# Shaping a nanobody to fit PBS lyase

This site on PBS lyase poses a mixed chemical problem. Aromatic and aliphatic side chains lie among charged groups, amides and exposed loop backbone. A binder must cover the oily surfaces while supplying partners for any polar groups it shuts away from water.

Target sequence: MNHSSSKAGAPREPDLPPYRVVLAETDWGSLQTAFGNGECLPKVLARLLEPDPKVQVTALSELSELVGHQNSIYEATAPVAMYVAGILTHPAAMTLRPYHNVPIRATLLNWLGSTAYDASDEIVGRTERYFPGFLAPGTIVASFRDLRPMLFPAVAPFLQDSHEDVREAAGLAALILAEHPALAQHRDHLAVHARRILDTSSDALNRRVAWKALKAWGHDVTDIEPFQEEPWDCGPHSDGRRGDLEPPF

Starting nanobody (VHH): EVQLVESGGGLVEAGGSLRLSCVASGLTSNIILLAWFRQVPGQEREFVSHILVSDGSTYYADSVKGRFTISRDNAKNAMYLQMNELKPDDTAVYYCAAFEITSDPYGERKMYIFWGQGTQVTVSS

This is the structural model for those sequences.
């Protein structure tokens, strides 16, 4: 008699709910966006499924303003990111933009990567240097960062997509999501994609993310010119200045 | 041009209260948080408190928790620091600050801190 063996039980990350469940079960009116509560978000999200690239791009731009405004994370950002990740396999994601025939899927993956980057180790770590508690438990940023293991499995299949723009966009998102310790097992595989980005991409953000990931994960980057960072600690003001009031940090 | 103007400082006895105000003008939509710092001459600036623009959540240095309260009034473009149970160790120049993250056309993030001129708080024993 064969007995079923039980699998060794490492704790599982929660599975990403289907996008329809995210839409139906989120209390959007209780969540904040940059411009009020999230009551409008279901209508905007539904437009991502219309197979018309102008409608889809406009909707994603509206989402960026509502839940990514000012490079910030809002209460509604997390369920929007879950929805966007959940539709990556939807037929509407295969809609081609007219210029260069880029699938909308690449645009969605770039949105996920750019949104995750605003909660990345680089951004949060640089911010906390000046403003302690920016990542304190219970903050919206900390809660969004906890979502990264749930989002990663939705992104990872596209690392091998036939379209180069989809592969690169998936690479950006996957590298940032894999900053989460629960995803450390993926980092050696992702290093291949990071090096490909550095070898082939002209996108400054993507190249910066790839370089930093390789360095942080202990891969040799001495053959690659280091990216210069903005002088963060005493950086210039974007508008007007106040004399000698710069911090001594 | 972002300008931050503090007011409400002064001399107060230990155990007393003060309310600092920071009125902002020229704030761009790129401001992430507003903060209070303080500095004693000859020492580095010390973080006091911040409030996030996105959700109003607050954070305090341990030395002021339970005694100080940061708040914001969006309609007036003002931030406040209510300081209760003041101690001589709270004597300092208090600065408000605004933190901005922007993106350039290539997606690179740039970070800036804007500072006010400061207001003196003196707590006598």
């Amino acid at each position: 008699m064969n007995h079923s063996s039980s699998k060794a039980g490492a704790p599982r990350e929660p599975d990403l709910p289907p996008y329809r469940v995210v839409l139906a079960e989120t209390d959007w009116g209780s969540l904040q966006t940059a411009f009020g509560n999230g009551e409008c978000l279901p209508k905007v999200l539904a437009r991502l499924l219309e197979p018309d690239p102008k409608v889809q791009v406009t909707a994603l731009s509206e989402l960026s303003e509502l839940v990514g405004h000012q490079n910030s994370i809002y209460e509604a950002t997390a369920p929007v990111a879950m929805y966007v990740a959940g539709i990556l396999t939807h037929p509407a994601a295969m809609t081609l933009r007219p210029y260069h025939n880029v699938p909308i899927r690449a645009t969605l993956l770039n949105w996920l990567g750019s949104t995750a980057y605003d909660a990345s180790d680089e951004i949060v770590g640089r911010t906390e240097r000046y403003f302690p508690g920016f990542l304190a438990p219970g903050t919206i940023v900390a809660s969004f960062r906890d979502l990264r293991p749930m989002l990663f499995p939705a992104v990872a299949p596209f690392l091998q997509d036939s379209h180069e723009d989809v592969r690169e966009a998936a690479g950006l998102a996957a590298l940032i999501l894999a900053e989460h310790p629960a995803l450390a097992q993926h980092r050696d595989h992702l290093a291949v994609h990071a090096r490909r980005i550095l070898d082939t991409s002209s996108d400054a953000l993507n190249r910066r993310v790839a370089w930093k990931a390789l360095k942080a994960w202990g891969h040799d980057v001495t053959d690659i010119e280091p990216f210069q960072e903005e002088p963060w600690d005493c950086g210039p003001h974007s508008d007007g200045r106040r004399g000698d009031l710069e911090p001594p940090f | 041009e972002v300008q931050l103007v503090e007011s409400g400082g002064g001399l107060v006895e230990a155990g007393g209260s003060l309310r600092l105000s920071c009125v902002a003008s020229g704030l761009t939509s790129n401001i992430i948080l507003l903060a209070w710092f303080r500095q004693v001459p000859g020492q580095e600036r010390e973080f006091v408190s911040h409030i996030l623009v996105s959700d109003g959540s607050t954070y305090y240095a341990d030395s002021v928790k339970g005694r100080f309260t940061i708040s914001r009034d969006n309609a007036k473009n003002a931030m406040y620091l209510q300081m209760n149970e003041l101690k001589p160790d709270d004597t300092a120049v208090y600065y408000c600050a605004a933190f901005e993250i922007t993106s350039d056309p290539y997606g690179e993030r740039k970070m800036y801190i804007f500072w006010g001129q400061g207001t003196q708080v003196t707590v006598s024993s």

All structures and effects on binding here are computed from a model's assessment of the interface, not measured. Residues are numbered sequentially along each chain, not by an antibody scheme. Every mutation is in the nanobody, and each mutant is built from and compared with the working design, the best so far.

## 1. What do Y106H, R109H and K110P do in CDR3?

This mutant is far inferior by the score and is dropped. Arg109 forms a salt bridge with the target's Asp118 and hydrogen bonds with its Asn71 and Ser114; the shorter, mostly neutral histidine keeps none of these. Pro110 gives up lysine's contact with the target's Glu230, while position 106 stays peripheral. The nanobody also shifts, so the blame may be shared.

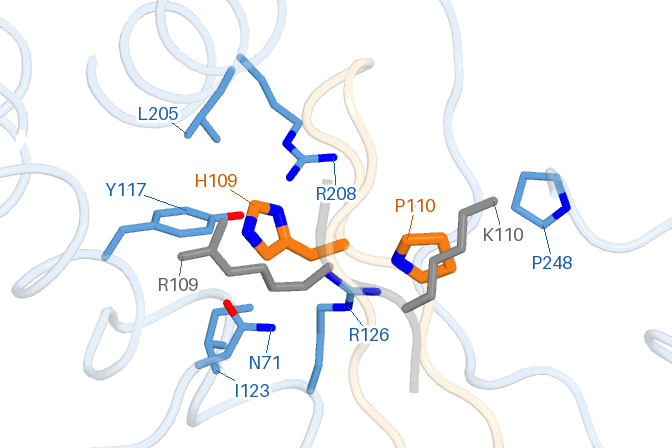
R109H and K110P near the target's Asn71, Tyr117 and Ile123, with old side chains gray, new ones orange and target residues blue. Here and below, any dashes link polar atoms that lie close in one sampled model; the discussion ignores those that don't recur across predictions.

## 2. How do L52Y and S54P in CDR2 fare with F99L in CDR3?

The result is superior by the score and becomes the working design. Leu52 only grazes the target's Phe134, whereas tyrosine lies against Phe134, Ile140 and Val141 and hydrogen-bonds to the Ile73 backbone. A ring with a polar tip plausibly suits this oily patch edged by backbone. Pro54 retains contact with the target's Tyr74, and Leu99 keeps Phe131 but loses Thr127.

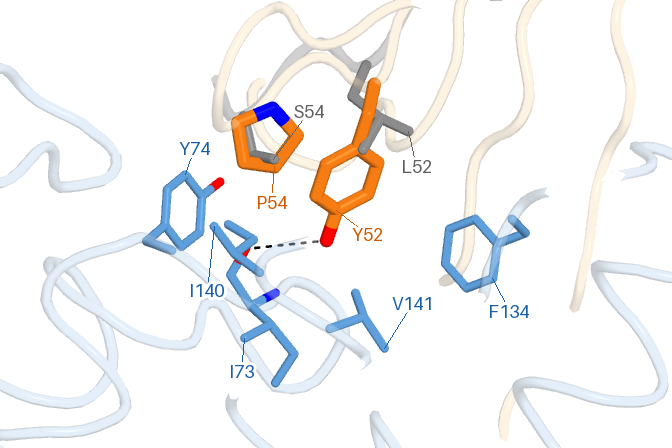
L52Y and S54P beside the target's Ile73, Tyr74, Phe134, Ile140 and Val141.

## 3. What follows from I31P in CDR1 and E100Y in CDR3?

By the score this pair is superior, and both mutations are kept. Position 31 has no lasting target contact either way, and Tyr100 merely brushes the target's Gln70. The nanobody's Ser29 gains a hydrogen bond to Gln70, but direct contacts explain little here.

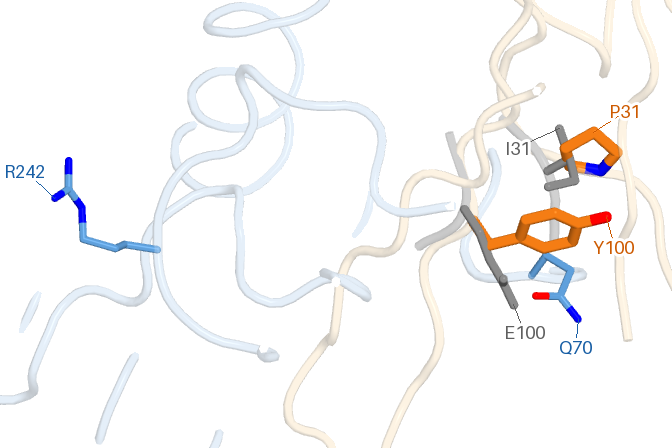
E100Y and I31P with the target's Gln70 and Arg242.

## 4. How does CDR3 respond to L99M, G107F and M111V?

The mutant is inferior by the score, so the working design stands. Met111 reaches the target's Arg126 and Trp232, but the shorter valine reaches only Trp232. Met99 trades Trp232 for Thr127, Phe107 finds no stable partner, and the binding position moves. Lost reach at 111 is one possible cause.

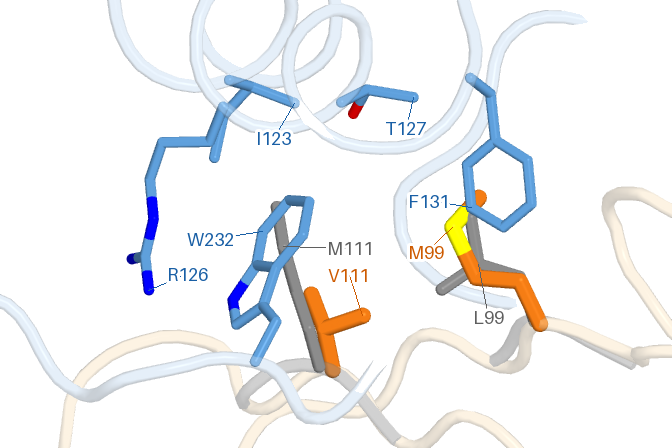
M111V and L99M near the target's Arg126, Thr127, Phe131 and Trp232.

## 5. What happens with P54Y in CDR2 and I113L in CDR3?

This combination is inferior by the score and is set aside. Both positions keep their target partners: Tyr74 for position 54, and Phe131 and Trp232 for 113. The nanobody repositions and even gains contacts elsewhere, leaving the decline unexplained.

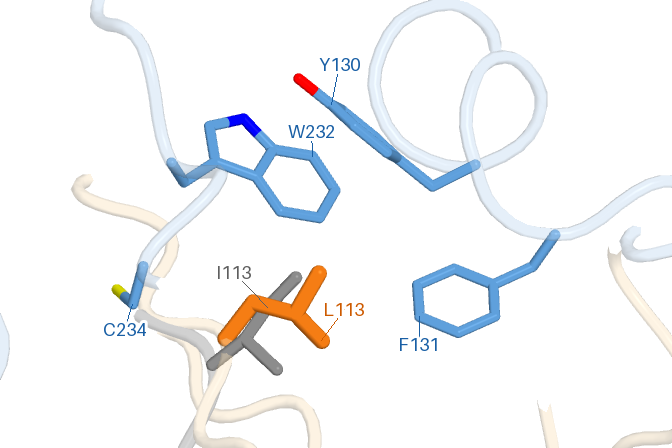
I113L beside the target's Tyr130, Phe131 and Trp232.

## 6. Where do Y59Q in CDR2 and R109Y and Y112F in CDR3 lead?

They give a design inferior by the score, which is discarded. Tyr109 preserves much of arginine's packing and hydrogen-bonds to the target's Asp118, but loses the salt bridge and the bonds to Asn71 and Ser114. A neutral hydroxyl probably cannot replace a charged group with several donors. Gln59 also lets go of the target's Pro132, while Phe112 picks up Asp233.

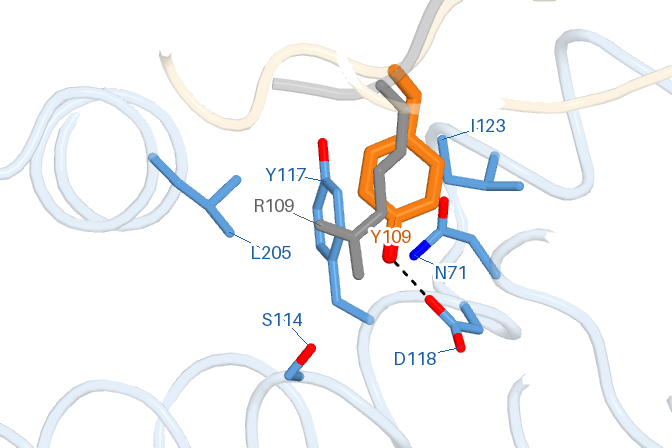
R109Y among the target's Asn71, Ser114, Tyr117 and Asp118.

## 7. What do N30P in CDR1 and S103T in CDR3 bring?

The mutant is about level by the score and is not adopted. Threonine retains serine's hydrogen bond to the target's Asn71 and adds one through the backbone, while Pro30 makes a backbone bond to Gln70. The nanobody shifts, and these additions bring no clear predicted benefit.

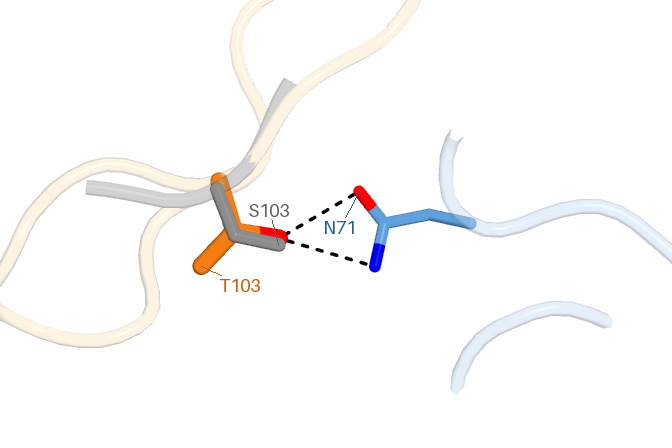
S103T next to the target's Asn71.

## 8. How does Y59N in CDR2 combine with T102S, Y106S and M111F in CDR3?

Together they are superior by the score and form the new working design. Phe111 keeps methionine's contacts with the target's Arg126 and Trp232 and adds Ile123 and Thr127, suggesting that a broad ring fills this space well. Asn59 exchanges packing on the target's Pro132 for a hydrogen bond to its backbone, Ser102 meets Phe249, and position 106 remains marginal. No single mutation can claim the gain.

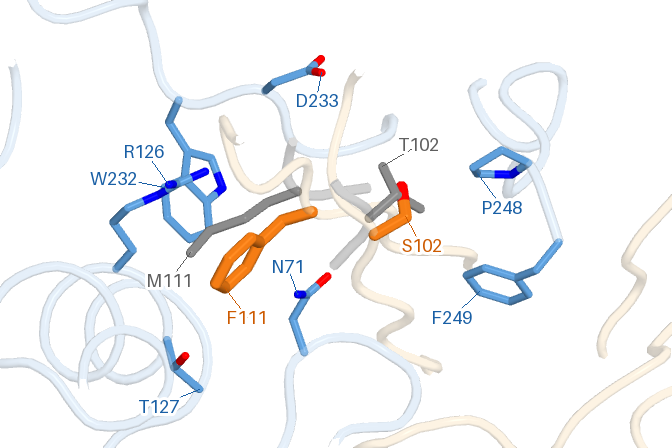
M111F and T102S with the target's Arg126, Thr127, Trp232 and Phe249.

## 9. What if Y52L, Y100E, S102T and F111M restore the starting residues?

The reversion is inferior by the score and is not kept. Leu52 loses the target's Ile73, Ile140 and Val141, and Met111 loses Ile123, Arg126 and Thr127 despite a new backbone bond to Asp233. Positions 100 and 102, both against the target's Phe249 in the working design, leave it as the nanobody moves. Reduced aromatic packing probably contributes.

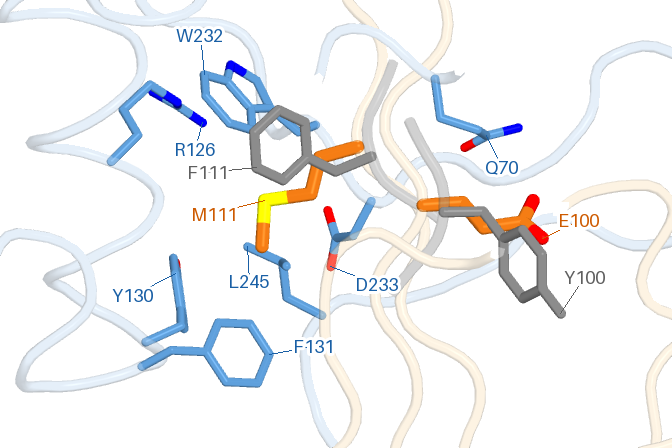
F111M and Y100E near the target's Gln70, Arg126, Trp232 and Asp233.

## 10. What comes of D55L in CDR2 and R109N in CDR3?

By the score this mutant is far inferior, and it is rejected. Asn109 hydrogen-bonds to the target's Tyr117 but, short and uncharged, loses Asp118 and Ser114. Leu55 touches more target residues than aspartate, yet cannot keep its hydrogen bond to the Ile140 backbone. In this shifted complex, extra packing apparently fails to offset the lost polar pairings.

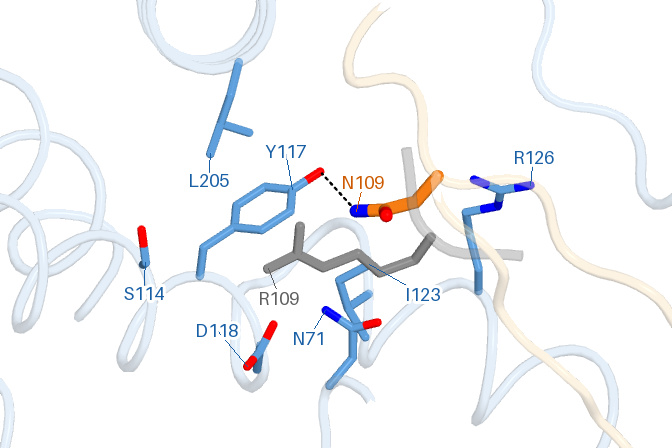
R109N near the target's Ser114, Tyr117, Asp118 and Ile123.

## 11. What is the effect of Y52S in CDR2 with E108D, R109L and F111G in CDR3?

The outcome is far inferior by the score, leaving the working design unchanged. Ser52 no longer holds the target, Gly111 only skims its Trp232, and Leu109 loses Asp118 and Ser114. Asp108 forms salt bridges with the target's Arg126 and Arg208 but approaches the like-charged Glu122. The nanobody shifts, and removing both rings and the arginine likely outweighs any new attraction.

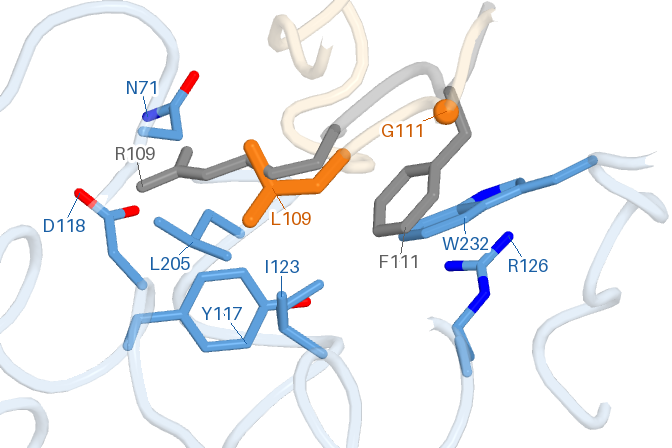
R109L and F111G with the target's Asp118, Ile123, Arg126 and Trp232.

## 12. How do Y52I and D55S in CDR2 perform with S103P in CDR3?

This trio is inferior by the score and goes no further. Ile52 retains only the target's Phe134, Ser55 loses the bond to the Ile140 backbone, and Pro103, lacking both hydroxyl and backbone NH, stops bonding to Asn71. Each mutation removes hydrogen bonding, so any could contribute.

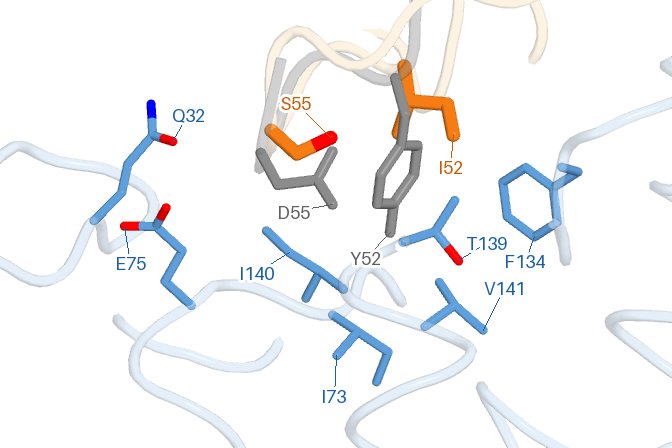
Y52I and D55S beside the target's Ile73, Phe134, Ile140 and Val141.

## 13. What do I101L and F111D change in CDR3?

The mutant proves far inferior by the score and is abandoned. Leu101 keeps the backbone bond to the target's Gln70 and adds packing. Asp111 gains a salt bridge with the target's Arg126 and a backbone bond to Asp233, but loses phenylalanine's contacts with Ile123 and Thr127. Stripping water from a carboxylate in this partly oily space may cost more than the bridge repays.

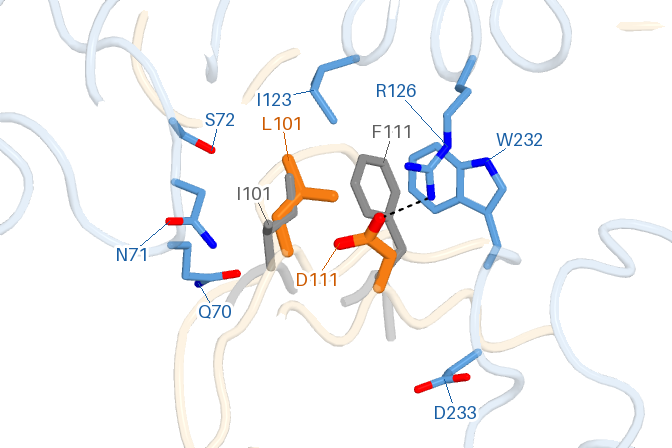
F111D and I101L near the target's Gln70, Ile123, Arg126 and Trp232.

## 14. How do S106L and R109L play out in CDR3?

The pair is inferior by the score and is not carried forward. Position 106 hardly meets the target with either residue. Leu109 preserves arginine's packing on the target's Asn71, Tyr117 and Ile123 but loses Asp118 and Ser114, suggesting that arginine's charged tip matters beyond its hydrocarbon stem.

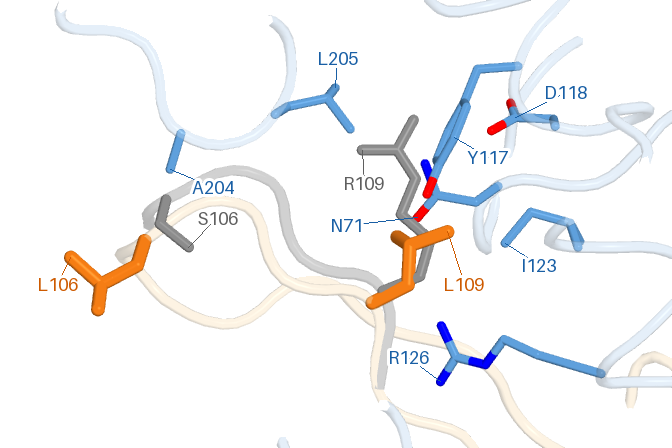
S106L and R109L with the target's Tyr117, Asp118, Ile123 and Ala204.

## What this target wants from a binder

The best design is mutant 8, carrying I31P, L52Y, S54P, Y59N, F99L, E100Y, T102S, Y106S and M111F. It is far superior to the start by the score, and its interface is predicted with confidence.

Final sequence: EVQLVESGGGLVEAGGSLRLSCVASGLTSNPILLAWFRQVPGQEREFVSHIYVPDGSTNYADSVKGRFTISRDNAKNAMYLQMNELKPDDTAVYYCAALYISSDPSGERKFYIFWGQGTQVTVSS

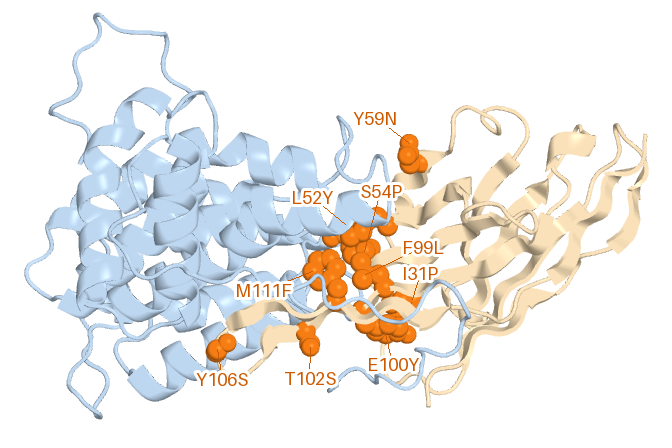
The whole final complex, with the target pale blue, the nanobody pale orange and side chains that differ from the start as orange spheres.

The predictions favor arginine at nanobody position 109, pairing with the target's Asp118 and Ser114; every mutant replacing it is inferior. They favor tyrosine at 52 for the target's Phe134, Ile140 and Val141 and its Ile73 backbone, and phenylalanine at 111 for its Ile123, Arg126, Thr127 and Trp232. These preferences are inferred, since mutations always come in groups.

Around these anchors, the nanobody's Leu33, Ala35, Phe37, His50, Leu99 and Ile113 cover the target's Phe131. Small polar side chains at 55, 59 and 103 hydrogen-bond to the target's Ile140 backbone, Pro132 backbone and Asn71, respectively.

The predictions argue against removing the charge at 109, shrinking either ring, placing an acid at 111, or trading these hydrogen bonds for extra nonpolar contact.